# Substitutions in a minibinder against a RidA family protein

Target, a RidA family protein: MEFIHTNHSKFSSGHYCPAIIHDGIAYISGQLPINYDLKEKFPKGSLKDQVKQALSNLEAVLIQCGSSRKSVLKTTVYVSDIDGWEEVNQTYAEFFGEHKPARTIVPTAGLHFNSLIEIDAVAAVESEENKG

Starting binder, 90 residues: GKKKVKQRASPVELGDILWFAVYAEVSEEDDKDTTNAPWLYVKYKYDKKKDTLSIERERHSKKLEKKDKKKLLKKFKKQFDKLVEEFKQQ

A model of the two together, with the target as the first chain:
């Protein structure tokens, strides 16, 4: 069992790990649309901006796990307003391109830091090895 | 040939440890479909307290040519060494 760290630990006080790898599968914690480079916890951009930031944060975790957006198996997408799902879907589709992970979209009463979106994922770890 | 490299990287600093995870795909310059592009992944670790460098994980697709892998590894190592020097100055 491997525990994955990210730069967001400077802003986290919760009891969770950014991701855990077990048996070639990465279990990735929900990614909020926080720009950790700005040292601010409250996202202020549009829904589209927040989807982009959450997916960028997800990609950073995927890379730390030895995975990629092409290897994502399942996502759960939490939205504060279900009426925004089409805009979410457009940006989400741009990120994954031809790859279509299994997906659930969940409307919520609210998300931390007044976020409009949160995304978690389960991903396969790339299995081919360097033999050289 | 004219090859296009698409790279994604995630440097992480926690305490005395620096991790540099990097993923790159290699495709022909005019190829718009990268679904099956050859790729290389490396995760480097630097321990500031021990002053040690290691590779925690290295993977690549079967299709990645040895020439391209060698070129990417050289590029990745150069990027990692720069991050290590910056990390030491903190």
């Amino acid at each position: 069992m491997e525990f994955i760290h990210t730069n967001h630990s400077k802003f986290s006080s919760g009891h969770y790990c950014p991701a855990i790898i077990h048996d070639g599968i990465a279990y990735i914690s929900g990614q909020l649309p926080i720009n950790y480079d700005l040292k601010e916890k409250f996202p202020k951009g549009s829904l589209k901006d927040q989807v982009k930031q959450a997916l960028s944060n997800l990609e950073a975790v995927l890379i730390q796990c030895g995975s990629s957006r092409k290897s994502v198996l399942k996502t759960t997408v939490y939205v504060s307003d279900i009426d925004g799902w089409e805009e979410v879907n457009q940006t989400y589709a741009e990120f994954f391109g031809e790859h279509k992970p299994a997906r659930t979209i969940v409307p919520t009463a609210g998300l931390h830091f007044n976020s409009l979106i949160e995304i978690d994922a389960v991903a396969a770890v790339e299995s081919e090895e360097n033999k050289g | 040939g004219k090859k296009k490299v698409k790279q994604r990287a995630s440097p992480v600093e926690l305490g005395d440890i620096l991790w540099f995870a990097v993923y790159a795909e290699v495709s022909e310059e005019d190829d718009k479909d990268t679904t099956n592009a050859p790729w290389l992944y490396v995760k480097y670790k630097y321990d500031k307290k021990k002053d040690t460098l290691s590779i925690e994980r290295e993977r690549h697709s079967k299709k990645l040519e040895k020439k391209d892998k060698k070129k990417l590894l050289k590029k990745f190592k150069k990027q990692f060494d720069k991050l290590v020097e910056e990390f030491k100055q903190q």

The binder's strands lie across the target helix bearing Glu59, Ile63 and Gln64, and the following loop from Gly66 to Lys70. The site also includes the target's N-terminal segment, from Glu2 to Asn7, and its acidic C-terminal tail. All structures and outcomes here are computed predictions, untested by experiment.

Substitutions are made in the binder. Each design is built on and compared with the working design, the best found up to that point.

## Design 1: Glu25 to Gln, Ser61 to His

Changing Glu25 to Gln and Ser61 to His appears to leave predicted binding unaffected. Neutral Gln25 gives up a salt bridge with target Lys70, and His61 loses a marginal contact with target Glu128. Neither interaction seems essential, but the pair is not kept.

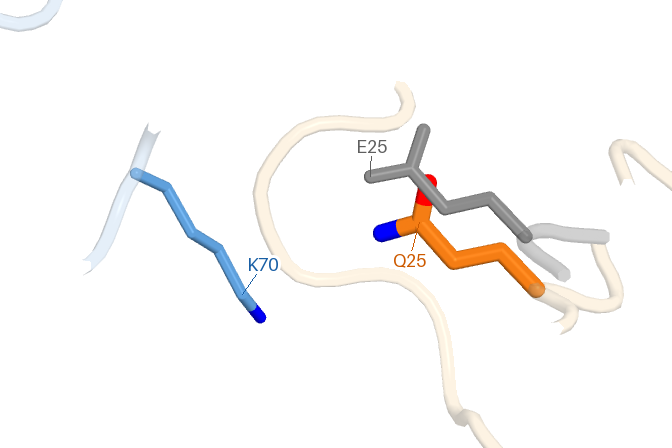
Glu25 to Gln beside target Lys70, with the old side chain gray, the new one orange and the target blue. In every panel, a dashed line is a polar contact in that particular model; a bond that most other predictions lack is treated as absent in the text.

## Design 2: Ala9 to Arg, Arg57 to Lys

The variant with Ala9 to Arg and Arg57 to Lys is predicted to preserve affinity. Position 9 only grazes target Ile63 with either side chain, while Lys57, still positive, maintains the salt bridge to target Glu2. The working design is unchanged.

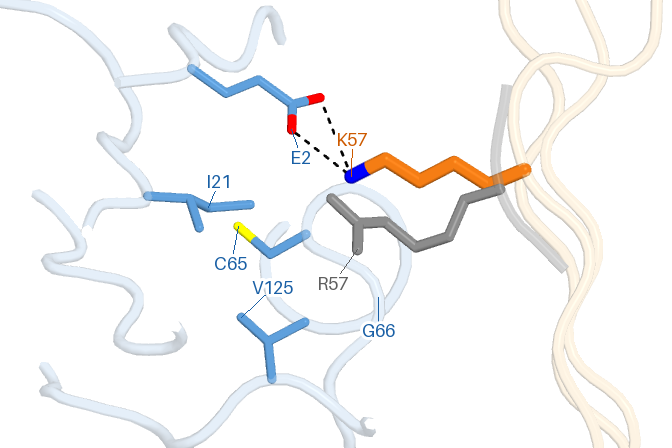
Arg57 to Lys, with target Glu2, Cys65 and Gly66.

## Design 3: Lys43 to Asp

With Lys43 to Asp, the complex is expected to be much looser. Lys43 hydrogen-bonds to both the backbone and side chain of target Gln64. Aspartate is shorter and cannot donate these bonds, which may explain why the binder can no longer be placed reliably. Lys43 stays.

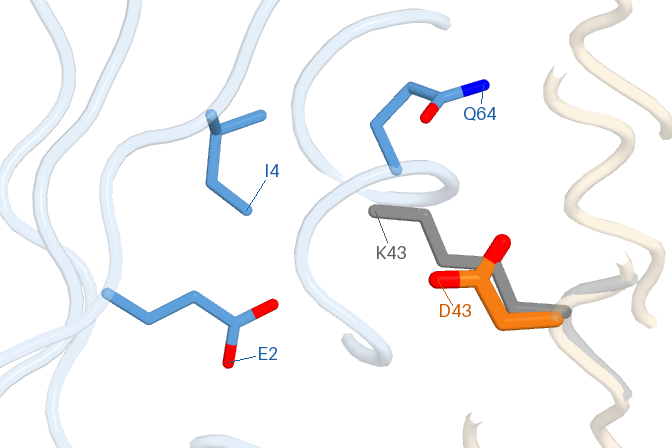
Lys43 to Asp, overlaid on the working design's pose, with target Glu2, Ile4 and Gln64.

## Design 4: Ala21 to Trp, Trp39 to Thr

Combining Ala21 to Trp with Trp39 to Thr makes predicted binding weaker. Ala21 sits against target Ile63 and Gln64, and Trp39 against target Glu126 and Glu128. The variant's placement is uncertain, and either crowding at the helix or lost packing at the tail could be responsible. Both substitutions are dropped.

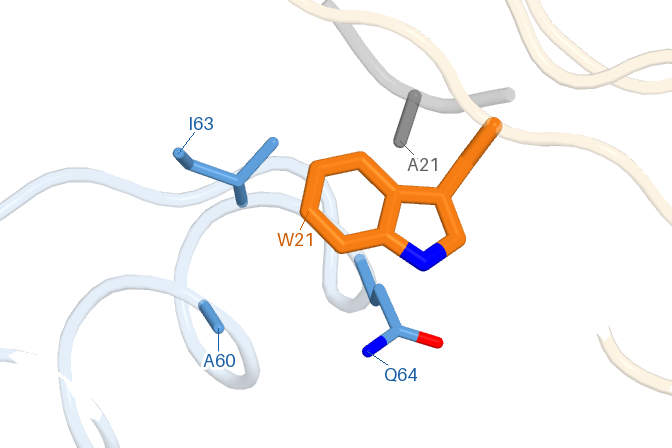
Ala21 to Trp, with target Ala60, Ile63 and Gln64.

## Design 5: Ala21 to Leu, Lys43 to Arg

The expected effect of Ala21 to Leu with Lys43 to Arg on affinity is strongly detrimental. Both original residues touch target Gln64, and no dependable binding mode emerges with their replacements. Arginine keeps the charge, so added bulk or altered hydrogen-bond geometry is a plausible cause, though the two effects cannot be separated. Neither is kept.

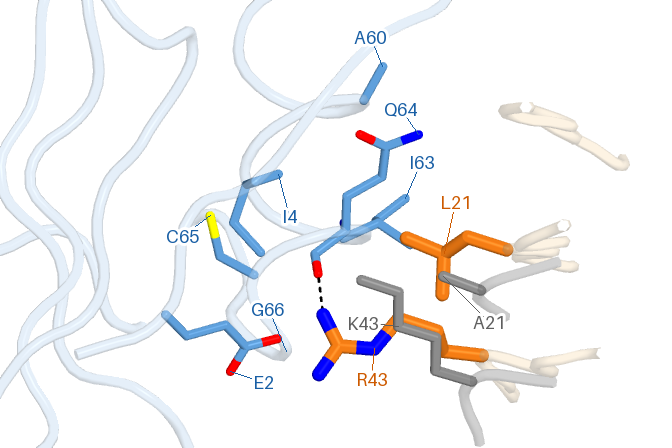
Lys43 to Arg and Ala21 to Leu, with target Glu2, Ile63 and Gln64.

## Design 6: Thr35 to Ser, Tyr41 to Asn

Changing Thr35 to Ser and Tyr41 to Asn appears to improve predicted binding. Tyr41 rests on target Ile63 and Gly66 and hydrogen-bonds to their backbones. The smaller Asn41 stays against Gly66 and bonds instead to the backbone of target Ser67. In a binder loop, Ser35 settles against target Glu98, which Thr35 only brushes.

Binder Arg57 also gains contact with Gly66 and a hydrogen bond to the backbone of target Gln64, perhaps using room vacated by the ring. Neither substitution can be credited alone, and both enter the working design.

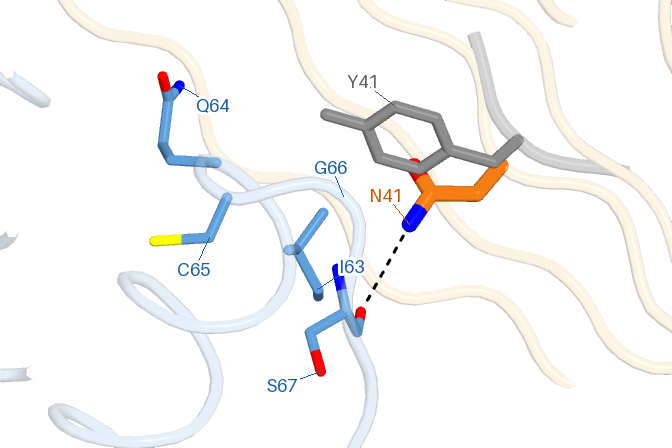
Tyr41 to Asn, with target residues Ile63 to Ser67.

## Design 7: Val12 to Ala, Glu13 to Ile

The variant with Val12 to Ala and Glu13 to Ile is computed to be affinity-preserving. Val12 touches target His5, Thr6 and Gln64, whereas alanine reaches only Thr6. Position 13 keeps its hydrogen bond to target Asn7, presumably because it uses the binder's backbone. The pair is not adopted.

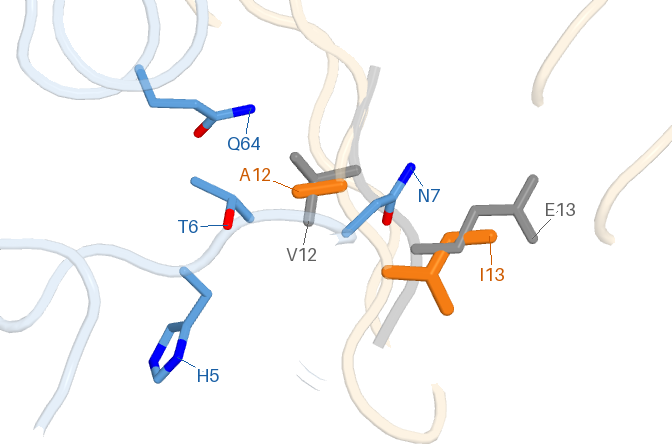
Val12 to Ala and Glu13 to Ile, with target His5, Thr6, Asn7 and Gln64.

## Design 8: Val12 to Leu, Glu58 to Asp

The complex bearing Val12 to Leu and Glu58 to Asp is predicted to be looser. Leu12 trades contact with target Gln64 for target Asn7, and Asp58 loses a faint contact with target Glu128. The backbones of binder Pro11 and Glu13 release Asn7, and binder Trp19 leaves target His5.

The longer leucine may displace the first strand, at a cost that new hydrogen bonds to target Lys10 and Gln64 do not repay, although Asp58 could also contribute. Both substitutions are discarded.

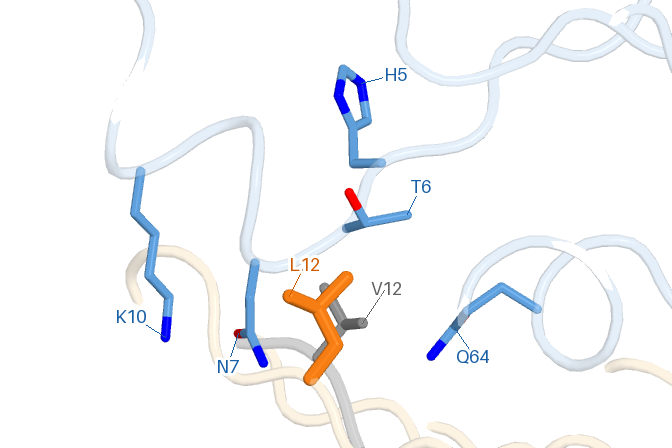
Val12 to Leu, with target His5, Thr6, Asn7, Lys10 and Gln64.

## Design 9: Val12 to Lys, Arg57 to Ile

Together, Val12 to Lys and Arg57 to Ile make modelled binding much weaker. The variant has no trustworthy placement. Isoleucine cannot reproduce arginine's hydrogen bond to the backbone of target Gln64, and lysine brings a long, charged chain to valine's place beside target His5 and Thr6. Either could explain the loss, and neither is retained.

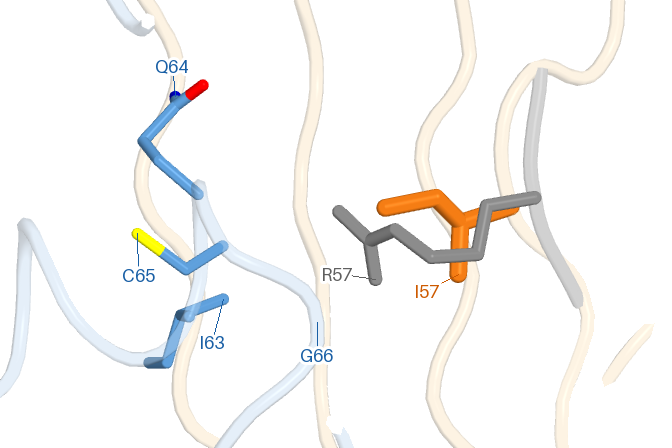
Arg57 to Ile, with target residues Ile63 to Gly66.

## Design 10: Arg8 to Tyr, Arg59 to Asn

For Arg8 to Tyr with Arg59 to Asn, no effect on affinity is expected. Tyr8 still lies against target Glu59 and Ile63. It loses the Glu59 salt bridge but also removes a positive charge near target Arg69, and these changes may offset each other. Asn59 keeps the hydrogen bond to the backbone of target Glu126, while its packing shifts from Glu126 and Glu128 to Ser127. The working design keeps both arginines.

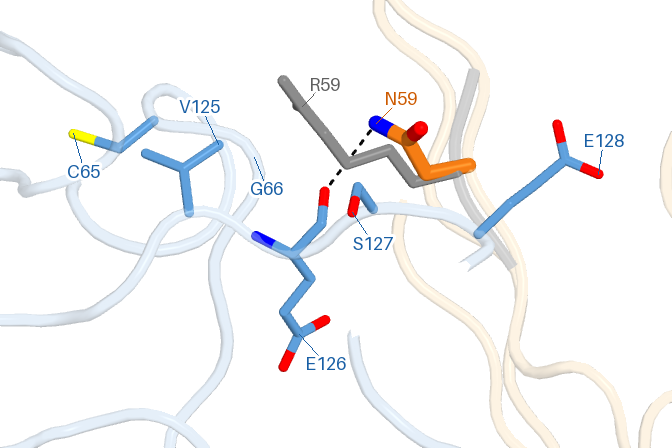
Arg59 to Asn, with target Glu126, Ser127 and Glu128.

## Design 11: Lys43 to Ser, Lys62 to His

Changing Lys43 to Ser and Lys62 to His appears to impair predicted binding severely. In the working design, Lys43 forms a salt bridge with target Glu2 as well as its bonds to target Gln64, and Lys62 leans on target Glu129. The new contacts cannot be assigned with confidence. Serine is probably too short to replace lysine, though His62 may share the blame. The pair is rejected.

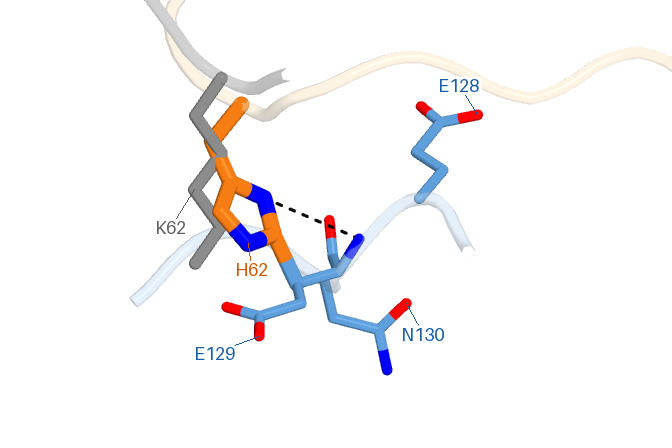
Lys62 to His, with target Glu128, Glu129 and Asn130.

## Design 12: Lys43 to Thr

The Lys43 to Thr variant is predicted to have much lower affinity. Threonine is short and neutral, unsuited to linking target Glu2 and Gln64, and the binder again lacks a well-defined position. This single substitution suggests that a small polar group cannot stand in for Lys43, which is retained.

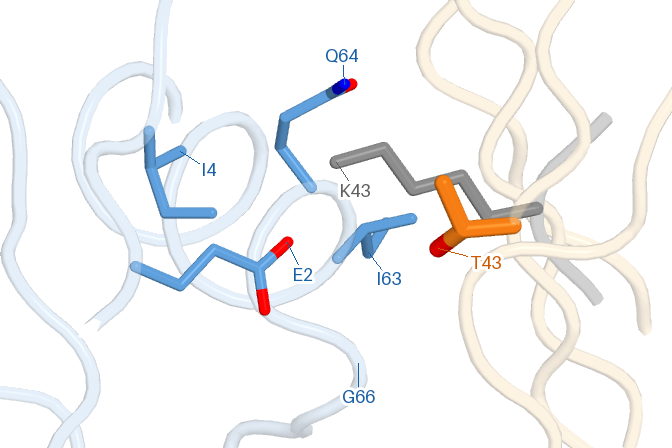
Lys43 to Thr, with target Glu2, Ile4 and Gln64.

## Design 13: Tyr23 to Arg

With Tyr23 to Arg, the complex is expected to be much tighter. From the binder's second strand, arginine preserves tyrosine's packing against target Ile63 and Ser68 and also reaches target Glu126 to form a salt bridge. Pairing with the acidic tail probably accounts for the gain, even though binder Asn41 loses its hydrogen bond to target Ser67. Arg23 joins the working design.

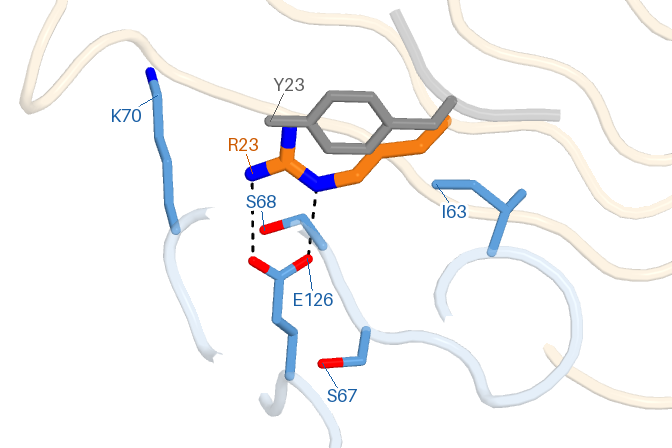
Tyr23 to Arg, with target Ile63, Ser68 and Glu126.

## Design 14: Gln7 to Glu, Lys67 to Glu

Gln7 to Glu with Lys67 to Glu makes no appreciable difference to predicted binding. These binder positions, in the first strand and the helix respectively, have no lasting contact with the target before or after. Neither substitution is carried forward.

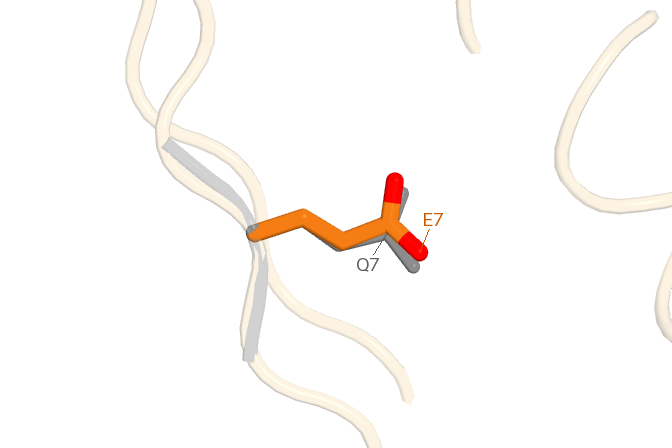
Gln7 to Glu, with no target residue near enough to draw.

## Design 15: Val12 to Ile, Ala21 to Ile

The computed effect of Val12 to Ile with Ala21 to Ile on affinity is strongly detrimental. Ile12 loses target His5, while Ile21 still touches target Ile63 and Gln64. Binder Ser10 loses its packing against target Ala60 and Ile63 and its backbone hydrogen bond to Gln64. Binder Lys6 and Arg23 also approach like charges, target Arg69 and Lys70 respectively. Extra bulk at either substituted position may lever the sheet away from the helix. The pair is set aside.

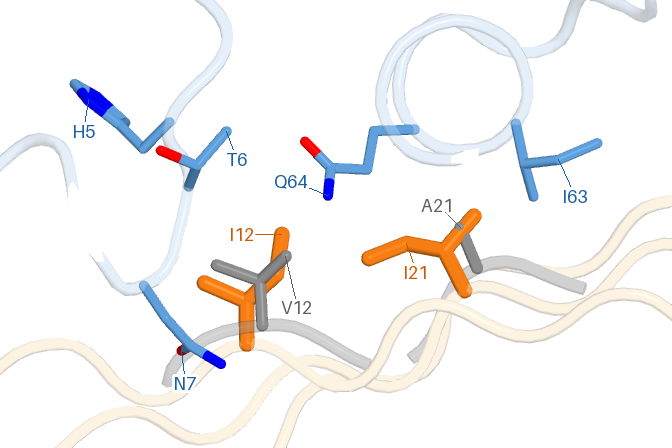
Val12 to Ile and Ala21 to Ile, with target His5, Thr6, Ile63 and Gln64.

## Design 16: Gln7 to Glu

Gln7 to Glu alone appears to have no effect on predicted binding. Neither side chain engages the target consistently, so the new charge presumably has no partner there. Gln7 stays.

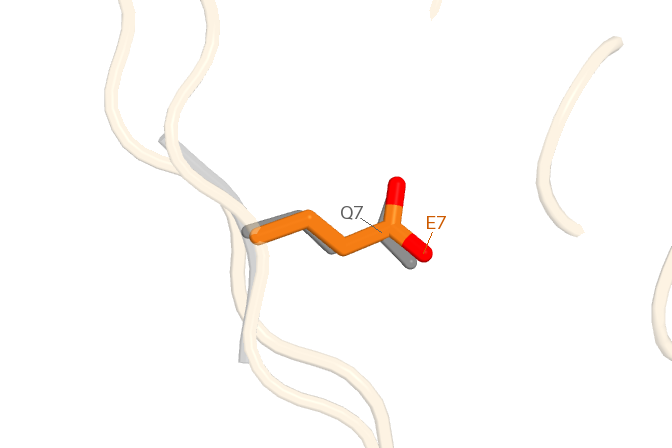
Gln7 to Glu, with the target too distant to show.

## Design 17: Lys67 to Glu

The Lys67 to Glu variant is predicted to preserve affinity. This helix position makes no stable target contact with either charge, which probably explains its tolerance. Lys67 stays.

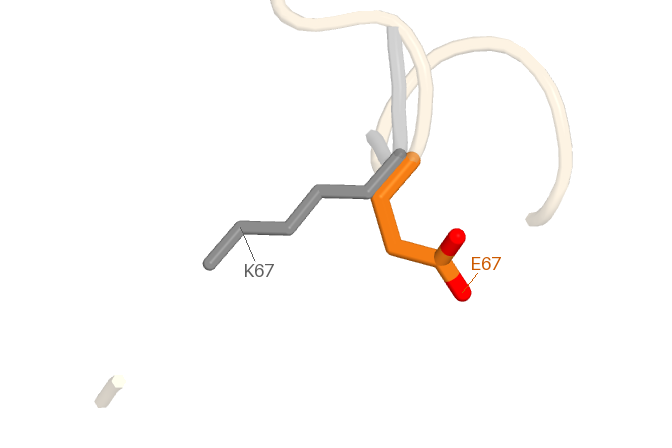
Lys67 to Glu, with no target residue in range.

## The final design and what the target favors

The best design overall is design 13, which carries Tyr23 to Arg, Thr35 to Ser and Tyr41 to Asn. It is predicted to bind far better than the starting binder, and its interface is modelled with confidence.

Final binder: GKKKVKQRASPVELGDILWFAVRAEVSEEDDKDTSNAPWLNVKYKYDKKKDTLSIERERHSKKLEKKDKKKLLKKFKKQFDKLVEEFKQQ

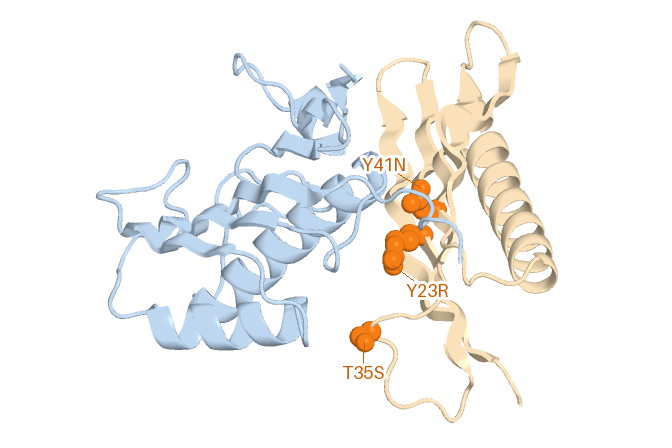
The final complex, with the target pale blue, the binder pale orange and the substituted side chains as orange spheres.

The predictions favor a sheet fitted closely over target Ile63 and Gln64. Binder Lys43 supplies a long, positive hydrogen-bond donor for target Gln64 and Glu2, and every design replacing it fares far worse. Compact residues suit the neighboring binder surface: Ser10, Ala21, and valine or alanine at position 12. Larger side chains at 12 and 21 are best avoided, although that evidence comes entirely from paired substitutions.

Around this center, the predictions favor arginine at binder position 23 to reach target Glu126, and Asn41 against target Gly66, introduced together with Ser35. They also support keeping a long, basic residue at 57 and the backbone bonds from binder Pro11 and Glu13 to target Asn7. The charge changes tried at binder positions 7, 8, 25, 59 and 67 are tolerated but bring no predicted gain.